# Editing a minibinder against a peroxiredoxin

The target was a peroxiredoxin from the PVC group of bacteria.

Target sequence: MKVNIRHLLVIGAVTMTGLFQFGCTAQAGQQAVSDGVFVHISTGPEQPHKVLMGLKMAELMSEDHDVLVYMDVNGILDVLKDGPNLKKEPFGYSHDIIKELVSRGVPVYACPGCMKSFGKTKDDLLPGVQVAEKKGFFDFTRGRILTIDY

Starting binder: DDEFDYDYKPILKKFDGNKWVLVSVEKTDDPDIVKLYIYQNDDGETFFFSEYFKKKTAKKIIEFLKNF

Here is the predicted structure of the unmutated complex.
């Protein structure tokens, strides 16, 4: 049985859901690549399907949009160098997707408080995975920020 | 030459017990850009996402979501 770290729950704000709902049917001739996509992954190796969904969606969306991937709660366990290399067909291997994201310059962030709670430091992270910094959340795109969660 | 059905019917509908995904596609003024609407449920947790993509990228996302 896998244990979730409940004491690090981000209490807060499902309020972002309302900000990303479009209430109009406006036909946008505007350049679609201006929006950024914030991909939040809070699930760990105990839910490999969700983790791989989030990582693969981030990879695919990064073809057209600025993307930031944020791992918190159990999600930091997915980006440890000594952690499991999750696999599910046809998604591939989680470490390969993370390497591809990093090679594209997509920020892959790990929550510093969550790392501390698990006794981890930046030296435990996969190559190119970064300890999250506040500025990066606002600087990864110049457009609106849309959020998906896994 | 245009492979998408733009009448707002889901072009992908997958159901596997308590998990499902619906995808529809909206035409834009740019012939190379579509808007995807992705609505999914994973054991009672739902999300809705809509965003513009190049047709090539949209096709990859839809193909991937067949494995939801």
């Amino acid at each position: 049985m896998k244990v979730n770290i409940r004491h690090l729950l981000v209490i807060g704000a499902v309020t972002m859901t309302g900000l990303f709902q479009f209430g109009c049917t406006a036909q946008a001739g505007q350049q679609a690549v201006s929006d950024g996509v914030f991909v939040h992954i809070s699930t760990g190796p105990e839910q490999p399907h969700k983790v791989l969904m989030g990582l693969k969606m981030a990879e695919l969306m990064s073809e057209d949009h600025d993307v930031l991937v944020y791992m918190d709660v159990n999600g930091i366990l997915d980006v440890l160098k000594d952690g499991p290399n999750l696999k599910k067909e046809p998604f591939g291997y989680s470490h390969d997707i993370i390497k591809e994201l990093v090679s594209r310059g997509v920020p892959v962030y790990a929550c510093p408080g969550c790392m501390k709670s698990f006794g981890k430091t930046k030296d435990d992270l996969l190559p190119g995975v970064q300890v999250a910094e506040k500025k990066g959340f606002f600087d990864f795109t110049r457009g609106r920020i849309l959020t998906i969660d896994y | 030459d245009d492979e998408f059905d733009y009448d707002y019917k889901p072009i992908l509908k997958k159901f596997d017990g308590n998990k499902w995904v619906l995808v529809s596609v909206e035409k834009t003024d740019d012939p190379d850009i579509v808007k995807l609407y992705i609505y999914q449920n994973d054991d009672g947790e739902t999300f809705f996402f809509s965003e513009y993509f190049k047709k090539k990228t949209a096709k990859k996302i839809i193909e991937f979501l067949k494995n939801f």

Every structure and binding effect described here was predicted computationally, not measured.

## Round 1: p.Asp29Ser

With p.Asp29Ser, predicted affinity was higher, and this design became the reference. Neither side chain at this binder loop position made lasting target contact. The pose shifted and binder Glu45 lost its salt bridge to target Lys50, so the contacts did not explain the gain.

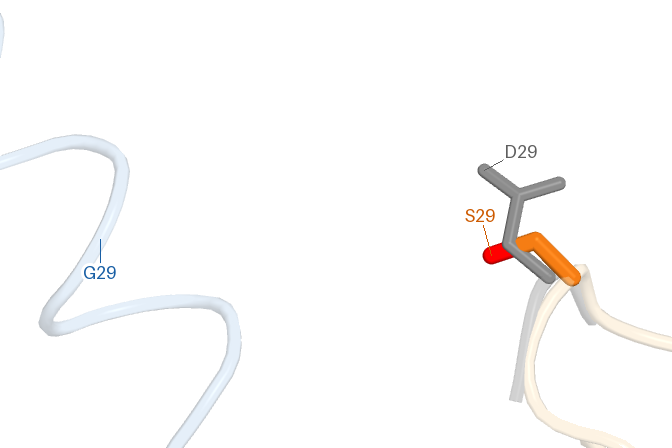
Binder p.Asp29Ser near target Gly29, with the old side chain gray, the new one orange and target residues blue. The close-ups each come from a single predicted structure, whose polar contacts are dashed; the text goes by what most predictions agree on, which may be fewer bonds.

## Round 2: p.Glu51Gly

The edit p.Glu51Gly was expected to reduce affinity sharply and was dropped. On binder strand 4, Glu51 had rested against target Asp35, His65 and Leu146, despite sharing Asp35's charge. The variant had no reliable pose, perhaps because glycine removed that packing and loosened the strand.

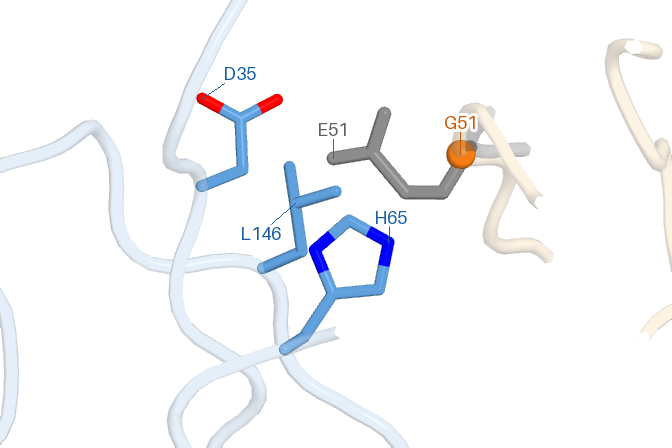
p.Glu51Gly overlaid on the reference pose, with target Asp35, His65 and Leu146.

## Round 3: p.Phe53Trp

Predicted affinity was lower with p.Phe53Trp, so the reference stood. Phe53, also on strand 4, had nestled against target Met61, Asp64 and His65. Tryptophan's larger ring may have fitted poorly there, although the variant's placement was uncertain.

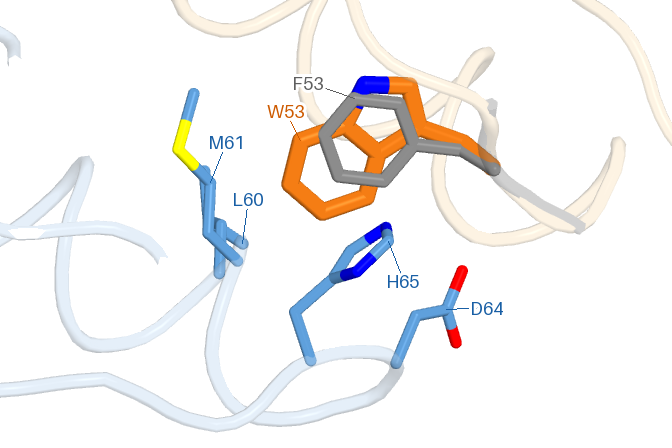
p.Phe53Trp overlaid on the reference pose, with target Leu60, Met61, Asp64 and His65.

## Round 4: p.Gln40Leu

After p.Gln40Leu, predicted affinity was much lower, and the edit was discarded. Gln40, on binder strand 3, had only grazed target Met53 and Tyr150, hardly explaining why the pose became unreliable. Its polar amide may have mattered more than those contacts suggested.

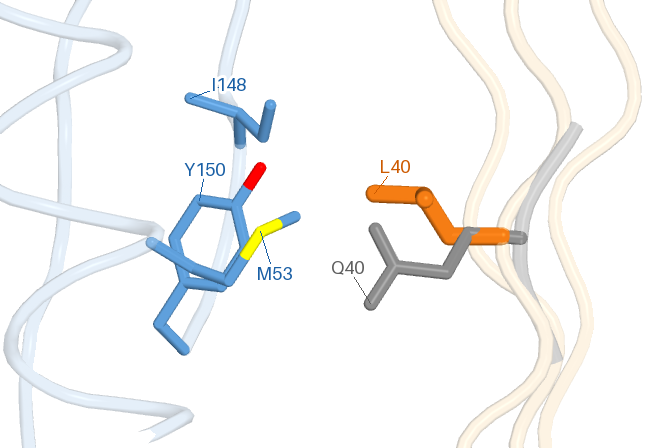
p.Gln40Leu overlaid on the reference pose, with target Met53, Ile148 and Tyr150.

## Round 5: p.Phe47Ala and p.Lys60Pro

Together, p.Phe47Ala and p.Lys60Pro were expected to reduce affinity greatly, and neither was kept. Binder Phe47, on strand 4, had packed against target Ile148, while Lys60, in helix 1, had touched target Leu60 and formed a salt bridge with Glu63. Losing the ring, losing the charge or kinking the helix could each explain the ill-defined pose.

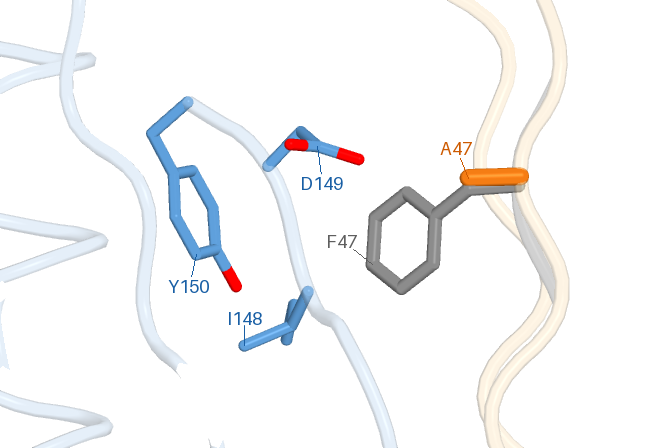
p.Phe47Ala overlaid on the reference pose, with target Ile148, Asp149 and Tyr150.

## Round 6: p.Gln40Met, p.Phe53Val and p.Lys54Ser

Combining p.Gln40Met, p.Phe53Val and p.Lys54Ser left predicted affinity far lower and the reference unchanged. Binder Lys54, on strand 4, had lain against target Asp64 and made a backbone hydrogen bond to it. Shortening both Lys54 and Phe53 plausibly stripped packing around Asp64, but no pose was dependable and no single edit could be blamed.

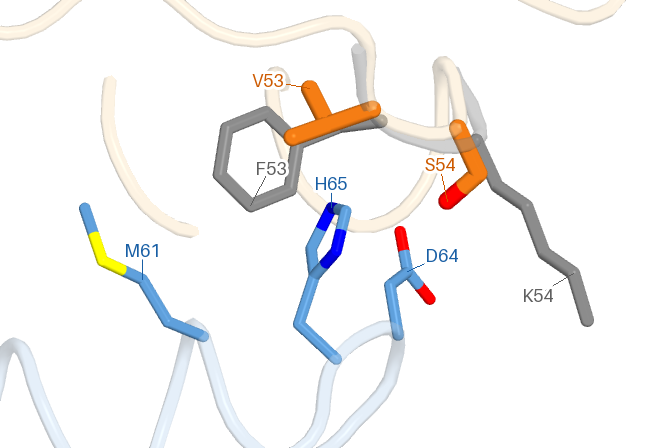
p.Phe53Val and p.Lys54Ser overlaid on the reference pose, with target Met61, Asp64 and His65.

## Round 7: p.Phe47Ala

Alone, p.Phe47Ala was expected to reduce affinity severely and was rejected. The binder lost its well-defined pose even without the proline, suggesting that a methyl group could not replace the ring against target Ile148.

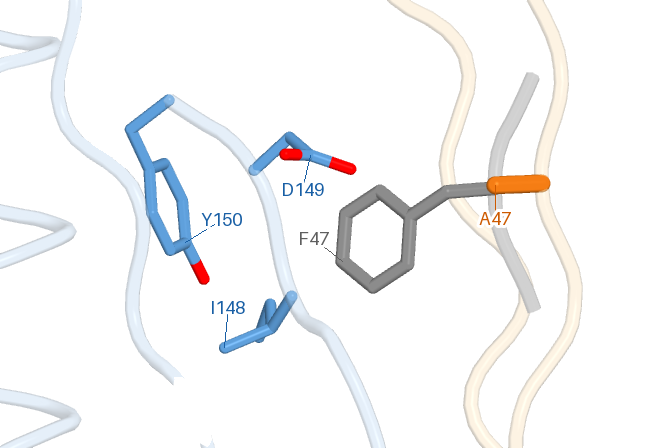
p.Phe47Ala overlaid on the reference pose, with target Ile148, Asp149 and Tyr150.

## Round 8: p.Phe47Ile, p.Phe49Met and p.Lys54Glu

With p.Phe47Ile, p.Phe49Met and p.Lys54Glu, predicted affinity was much lower, and all were discarded. Binder Phe49, on strand 4, had covered a hydrophobic patch of target Val37, Met61, Leu146 and Ile148. No convincing pose emerged, possibly because the rings were gone or because target Asp64 repelled the new glutamate.

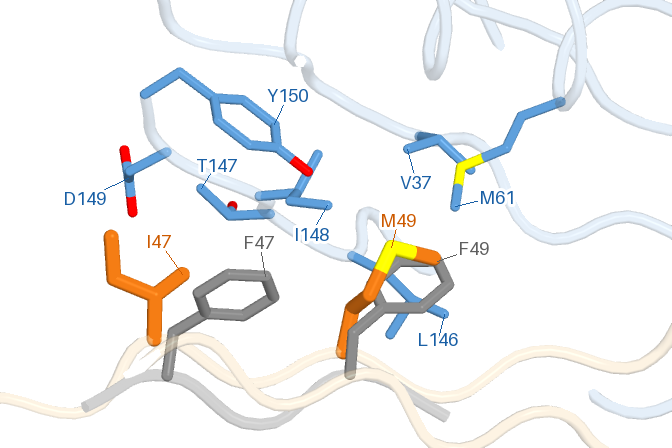
p.Phe49Met and p.Phe47Ile overlaid on the reference pose, with target Val37, Met61, Leu146 and Ile148.

## Round 9: p.Phe47Leu and p.Phe49Tyr

The pair p.Phe47Leu and p.Phe49Tyr was expected to reduce affinity markedly, so the reference stayed. Leucine replaced the flat ring beside target Ile148, and tyrosine added a hydroxyl where Phe49 had met hydrophobic residues. Either could have left the pose unresolved.

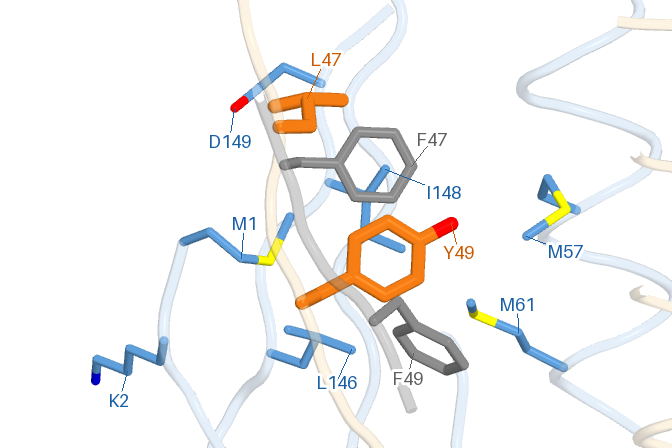
p.Phe49Tyr and p.Phe47Leu, with target Met57, Met61, Leu146 and Ile148.

## Round 10: p.Lys54Arg

The edit p.Lys54Arg was expected to enhance affinity and entered the reference. Arginine preserved the backbone hydrogen bond and packing with target Asp64 and added a salt bridge to it, probably helped by its long reach and broad charged tip. Elsewhere, binder Gln40 gained packing and a hydrogen bond with target Tyr150, and binder Asp42 settled against target Lys50.

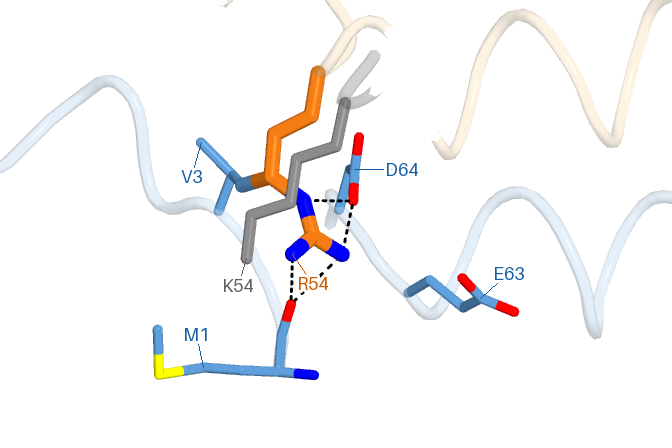
p.Lys54Arg, with target Glu63 and Asp64.

## Round 11: p.Phe49Tyr

For p.Phe49Tyr alone, predicted affinity was lower, and phenylalanine was retained. Tyrosine still reached target Met61, Leu146 and Ile148, but not Val37. The pose shifted, separating binder Gln40 from target Tyr150 and binder Phe47 from target Ile148. The hydroxyl seemed ill-suited to this nonpolar patch.

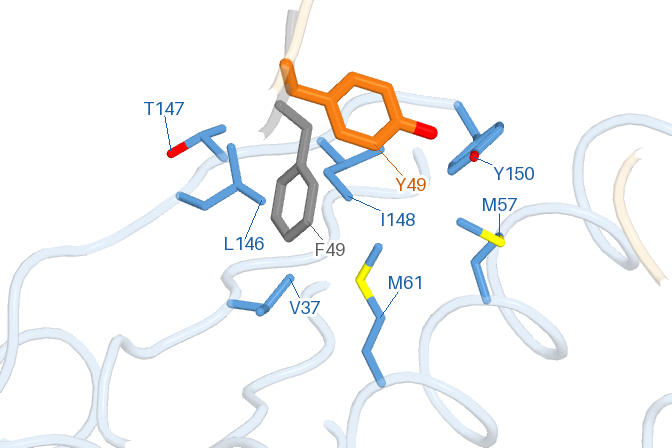
p.Phe49Tyr, with target Val37, Met61, Leu146 and Ile148.

## Round 12: p.Ser29Asp and p.Phe64Leu

Predicted affinity was higher with p.Ser29Asp and p.Phe64Leu, which gave a new reference. The restored Asp29 still made no stable target contact. In binder helix 1, Leu64 kept phenylalanine's target partners: Met53, Lys56, Met57, Leu60 and Phe91.

Binder Leu65 newly reached target Met53, and Phe47 reached target Thr147, while binder Asp42, Phe47 and Phe49 lost packing on target Lys50, Tyr150 and Ile148, respectively. The smaller leucine may have let the helix settle, but neither edit was tested alone.

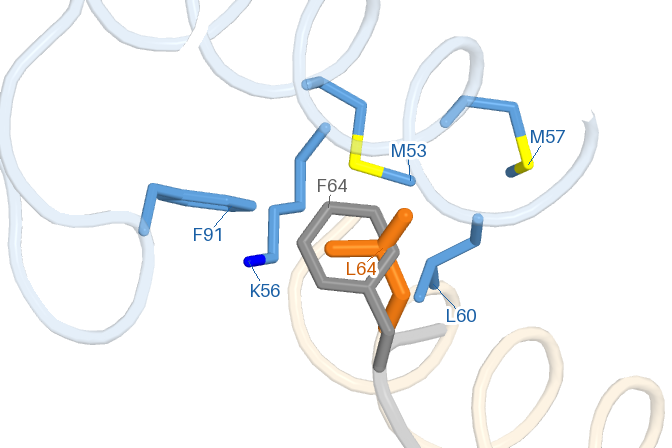
p.Phe64Leu, with target Met53, Lys56, Met57, Leu60 and Phe91.

## Round 13: p.Phe47His, p.Asn67Lys and p.Phe68Ser

Jointly, p.Phe47His, p.Asn67Lys and p.Phe68Ser were expected to enhance affinity, and all joined the reference. His47 traded packing on target Thr147 and Ile148 for a hydrogen bond to Asp149, while keeping a flat ring. At the end of helix 1, Lys67 retained target Pro90 but lost Phe91 and a backbone hydrogen bond to His49. The terminal Ser68 touched target Phe91 instead of Met53.

The pose shifted, bringing binder Phe15, on strand 1, onto target His49, Lys50 and Met53, possibly into room vacated by Phe68. Binder Phe49 left target Val37 and Met61, and binder Asp42 lost a salt bridge to target Lys50. Credit could not be divided among the edits.

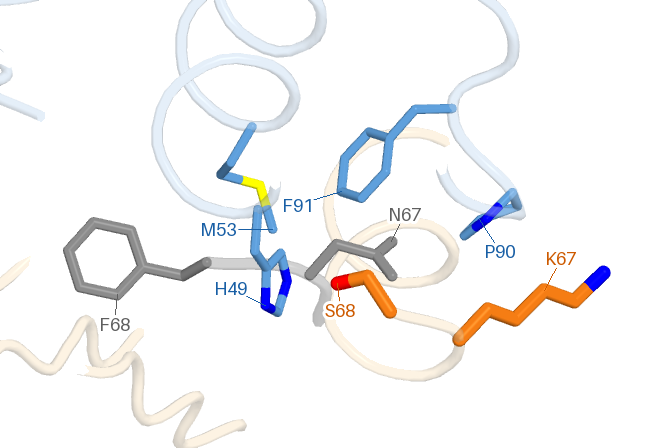
p.Phe68Ser and p.Asn67Lys, with the old binder overlaid on the new pose and target His49, Met53, Pro90 and Phe91.

## Round 14: p.Phe53Leu

With p.Phe53Leu, predicted affinity was far lower, so Phe53 stayed. Leucine yielded no trustworthy pose. As both larger and smaller replacements had fared poorly, the site formed by target Met61, Asp64 and His65 appeared to prefer phenylalanine's shape.

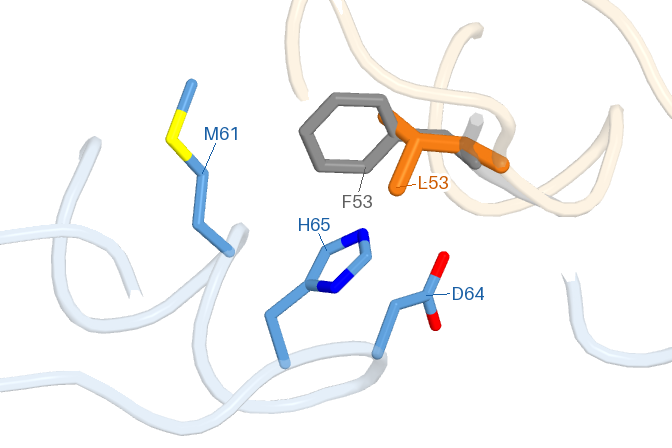
p.Phe53Leu overlaid on the reference pose, with target Met61, Asp64 and His65.

## Round 15: p.Glu45Gly

The edit p.Glu45Gly was expected to reduce affinity steeply and was set aside. Binder Glu45 had no persistent target partner, so contacts did not account for the uncertain pose. Glycine's flexibility may have destabilized strand 4.

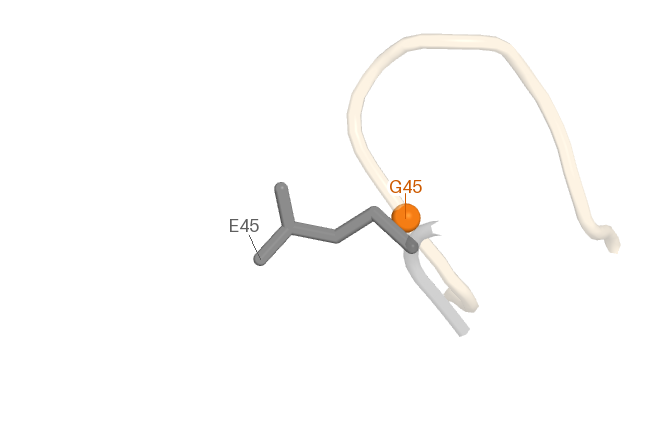
p.Glu45Gly overlaid on the reference pose, with no target residue close enough to draw.

## Round 16: p.Phe15Asp, p.Glu51Ala and p.Tyr52Lys

Predicted affinity was much lower after p.Phe15Asp, p.Glu51Ala and p.Tyr52Lys, and none was adopted. Aspartate replaced a ring that had packed against target His49, Lys50, Met53 and Tyr150. Alanine could not keep Glu51's packing or the salt bridge it had by then formed with target Arg144. Neighboring Tyr52 had made a backbone hydrogen bond to target His65, which lysine could in principle retain. No clear pose remained to separate these effects.

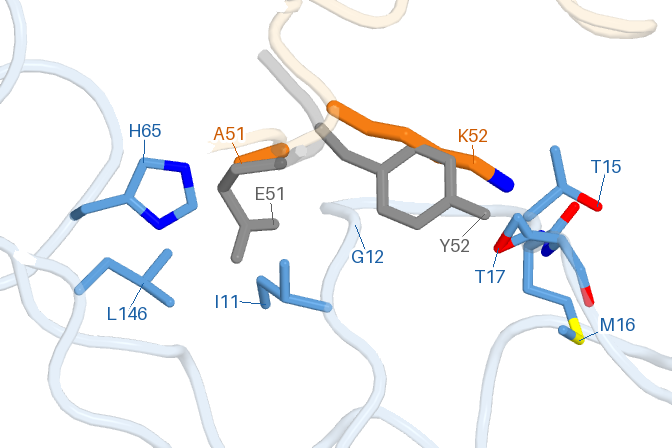
p.Glu51Ala and p.Tyr52Lys overlaid on the reference pose, with target His65 and Leu146.

## Round 17: p.Glu45Gly and p.Phe53Leu

Pairing p.Glu45Gly with p.Phe53Leu was expected to reduce affinity greatly, as each had done alone, and the reference held. The pose was again unreliable, consistent with a loosened strand and poorer packing on target Met61, Asp64 and His65.

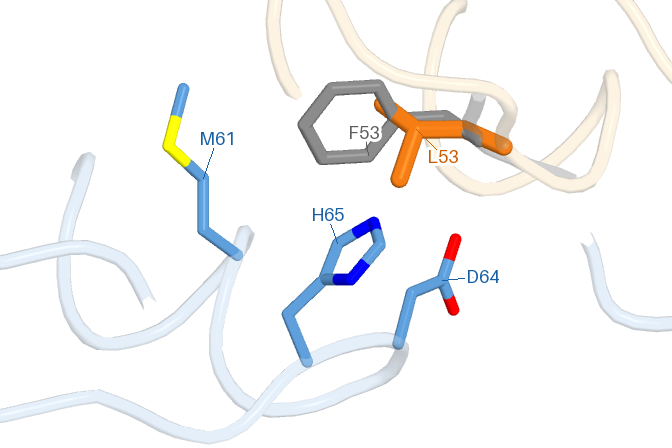
p.Phe53Leu overlaid on the reference pose, with target Met61, Asp64 and His65.

## Round 18: p.Asp16Ser and p.Glu51Met

With p.Asp16Ser and p.Glu51Met, predicted affinity was far lower, and both were dropped. Asp16, in a binder loop, had merely brushed target Gln47 and Lys50. Methionine offered glutamate's length but no charge for target Arg144, a plausible though unisolated cause of the poorly defined pose.

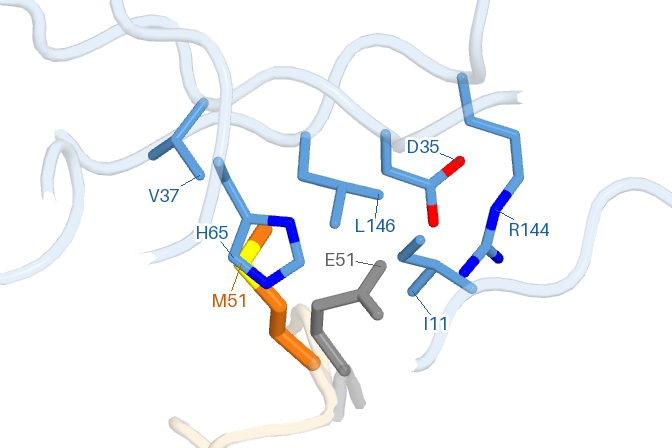
p.Glu51Met overlaid on the reference pose, with target Asp35, His65, Arg144 and Leu146.

## What the predictions favored

The best design came from round 13, with a confidently modelled interface and far higher predicted affinity than the start. It carried p.Phe47His, p.Lys54Arg, p.Phe64Leu, p.Asn67Lys and p.Phe68Ser.

Final binder: DDEFDYDYKPILKKFDGNKWVLVSVEKTDDPDIVKLYIYQNDDGETHFFSEYFRKKTAKKIIELLKKS

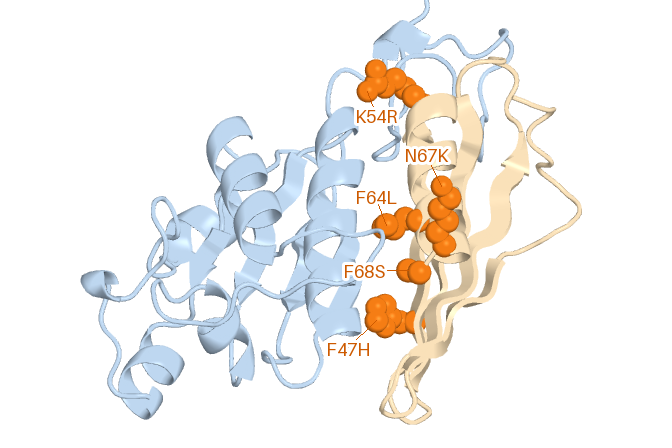
The final complex, with the target pale blue, the binder pale orange and side chains differing from the start as orange spheres.

The predictions favored a hydrophobic center: binder Phe49 on target Leu146 and Ile148, Phe53 against target Met61, Asp64 and His65, and Phe15 beside target Met53 and Tyr150. Aliphatic binder residues Ile61, Leu64 and Leu65 covered the target helix bearing Met53, Met57 and Leu60.

Around that center, they favored matched polar partners, listed binder first: Arg54 with Asp64, Lys60 with Glu63, Glu51 with Arg144, and Gln40 with the backbone of Thr147 and Asp149. Binder position 47 appeared to need a flat ring, with histidine also able to hydrogen-bond to target Asp149.

They disfavored glycine at binder positions 45 and 51, alanine at 47, leucine at 40, tyrosine at 49, and either tryptophan or leucine at 53.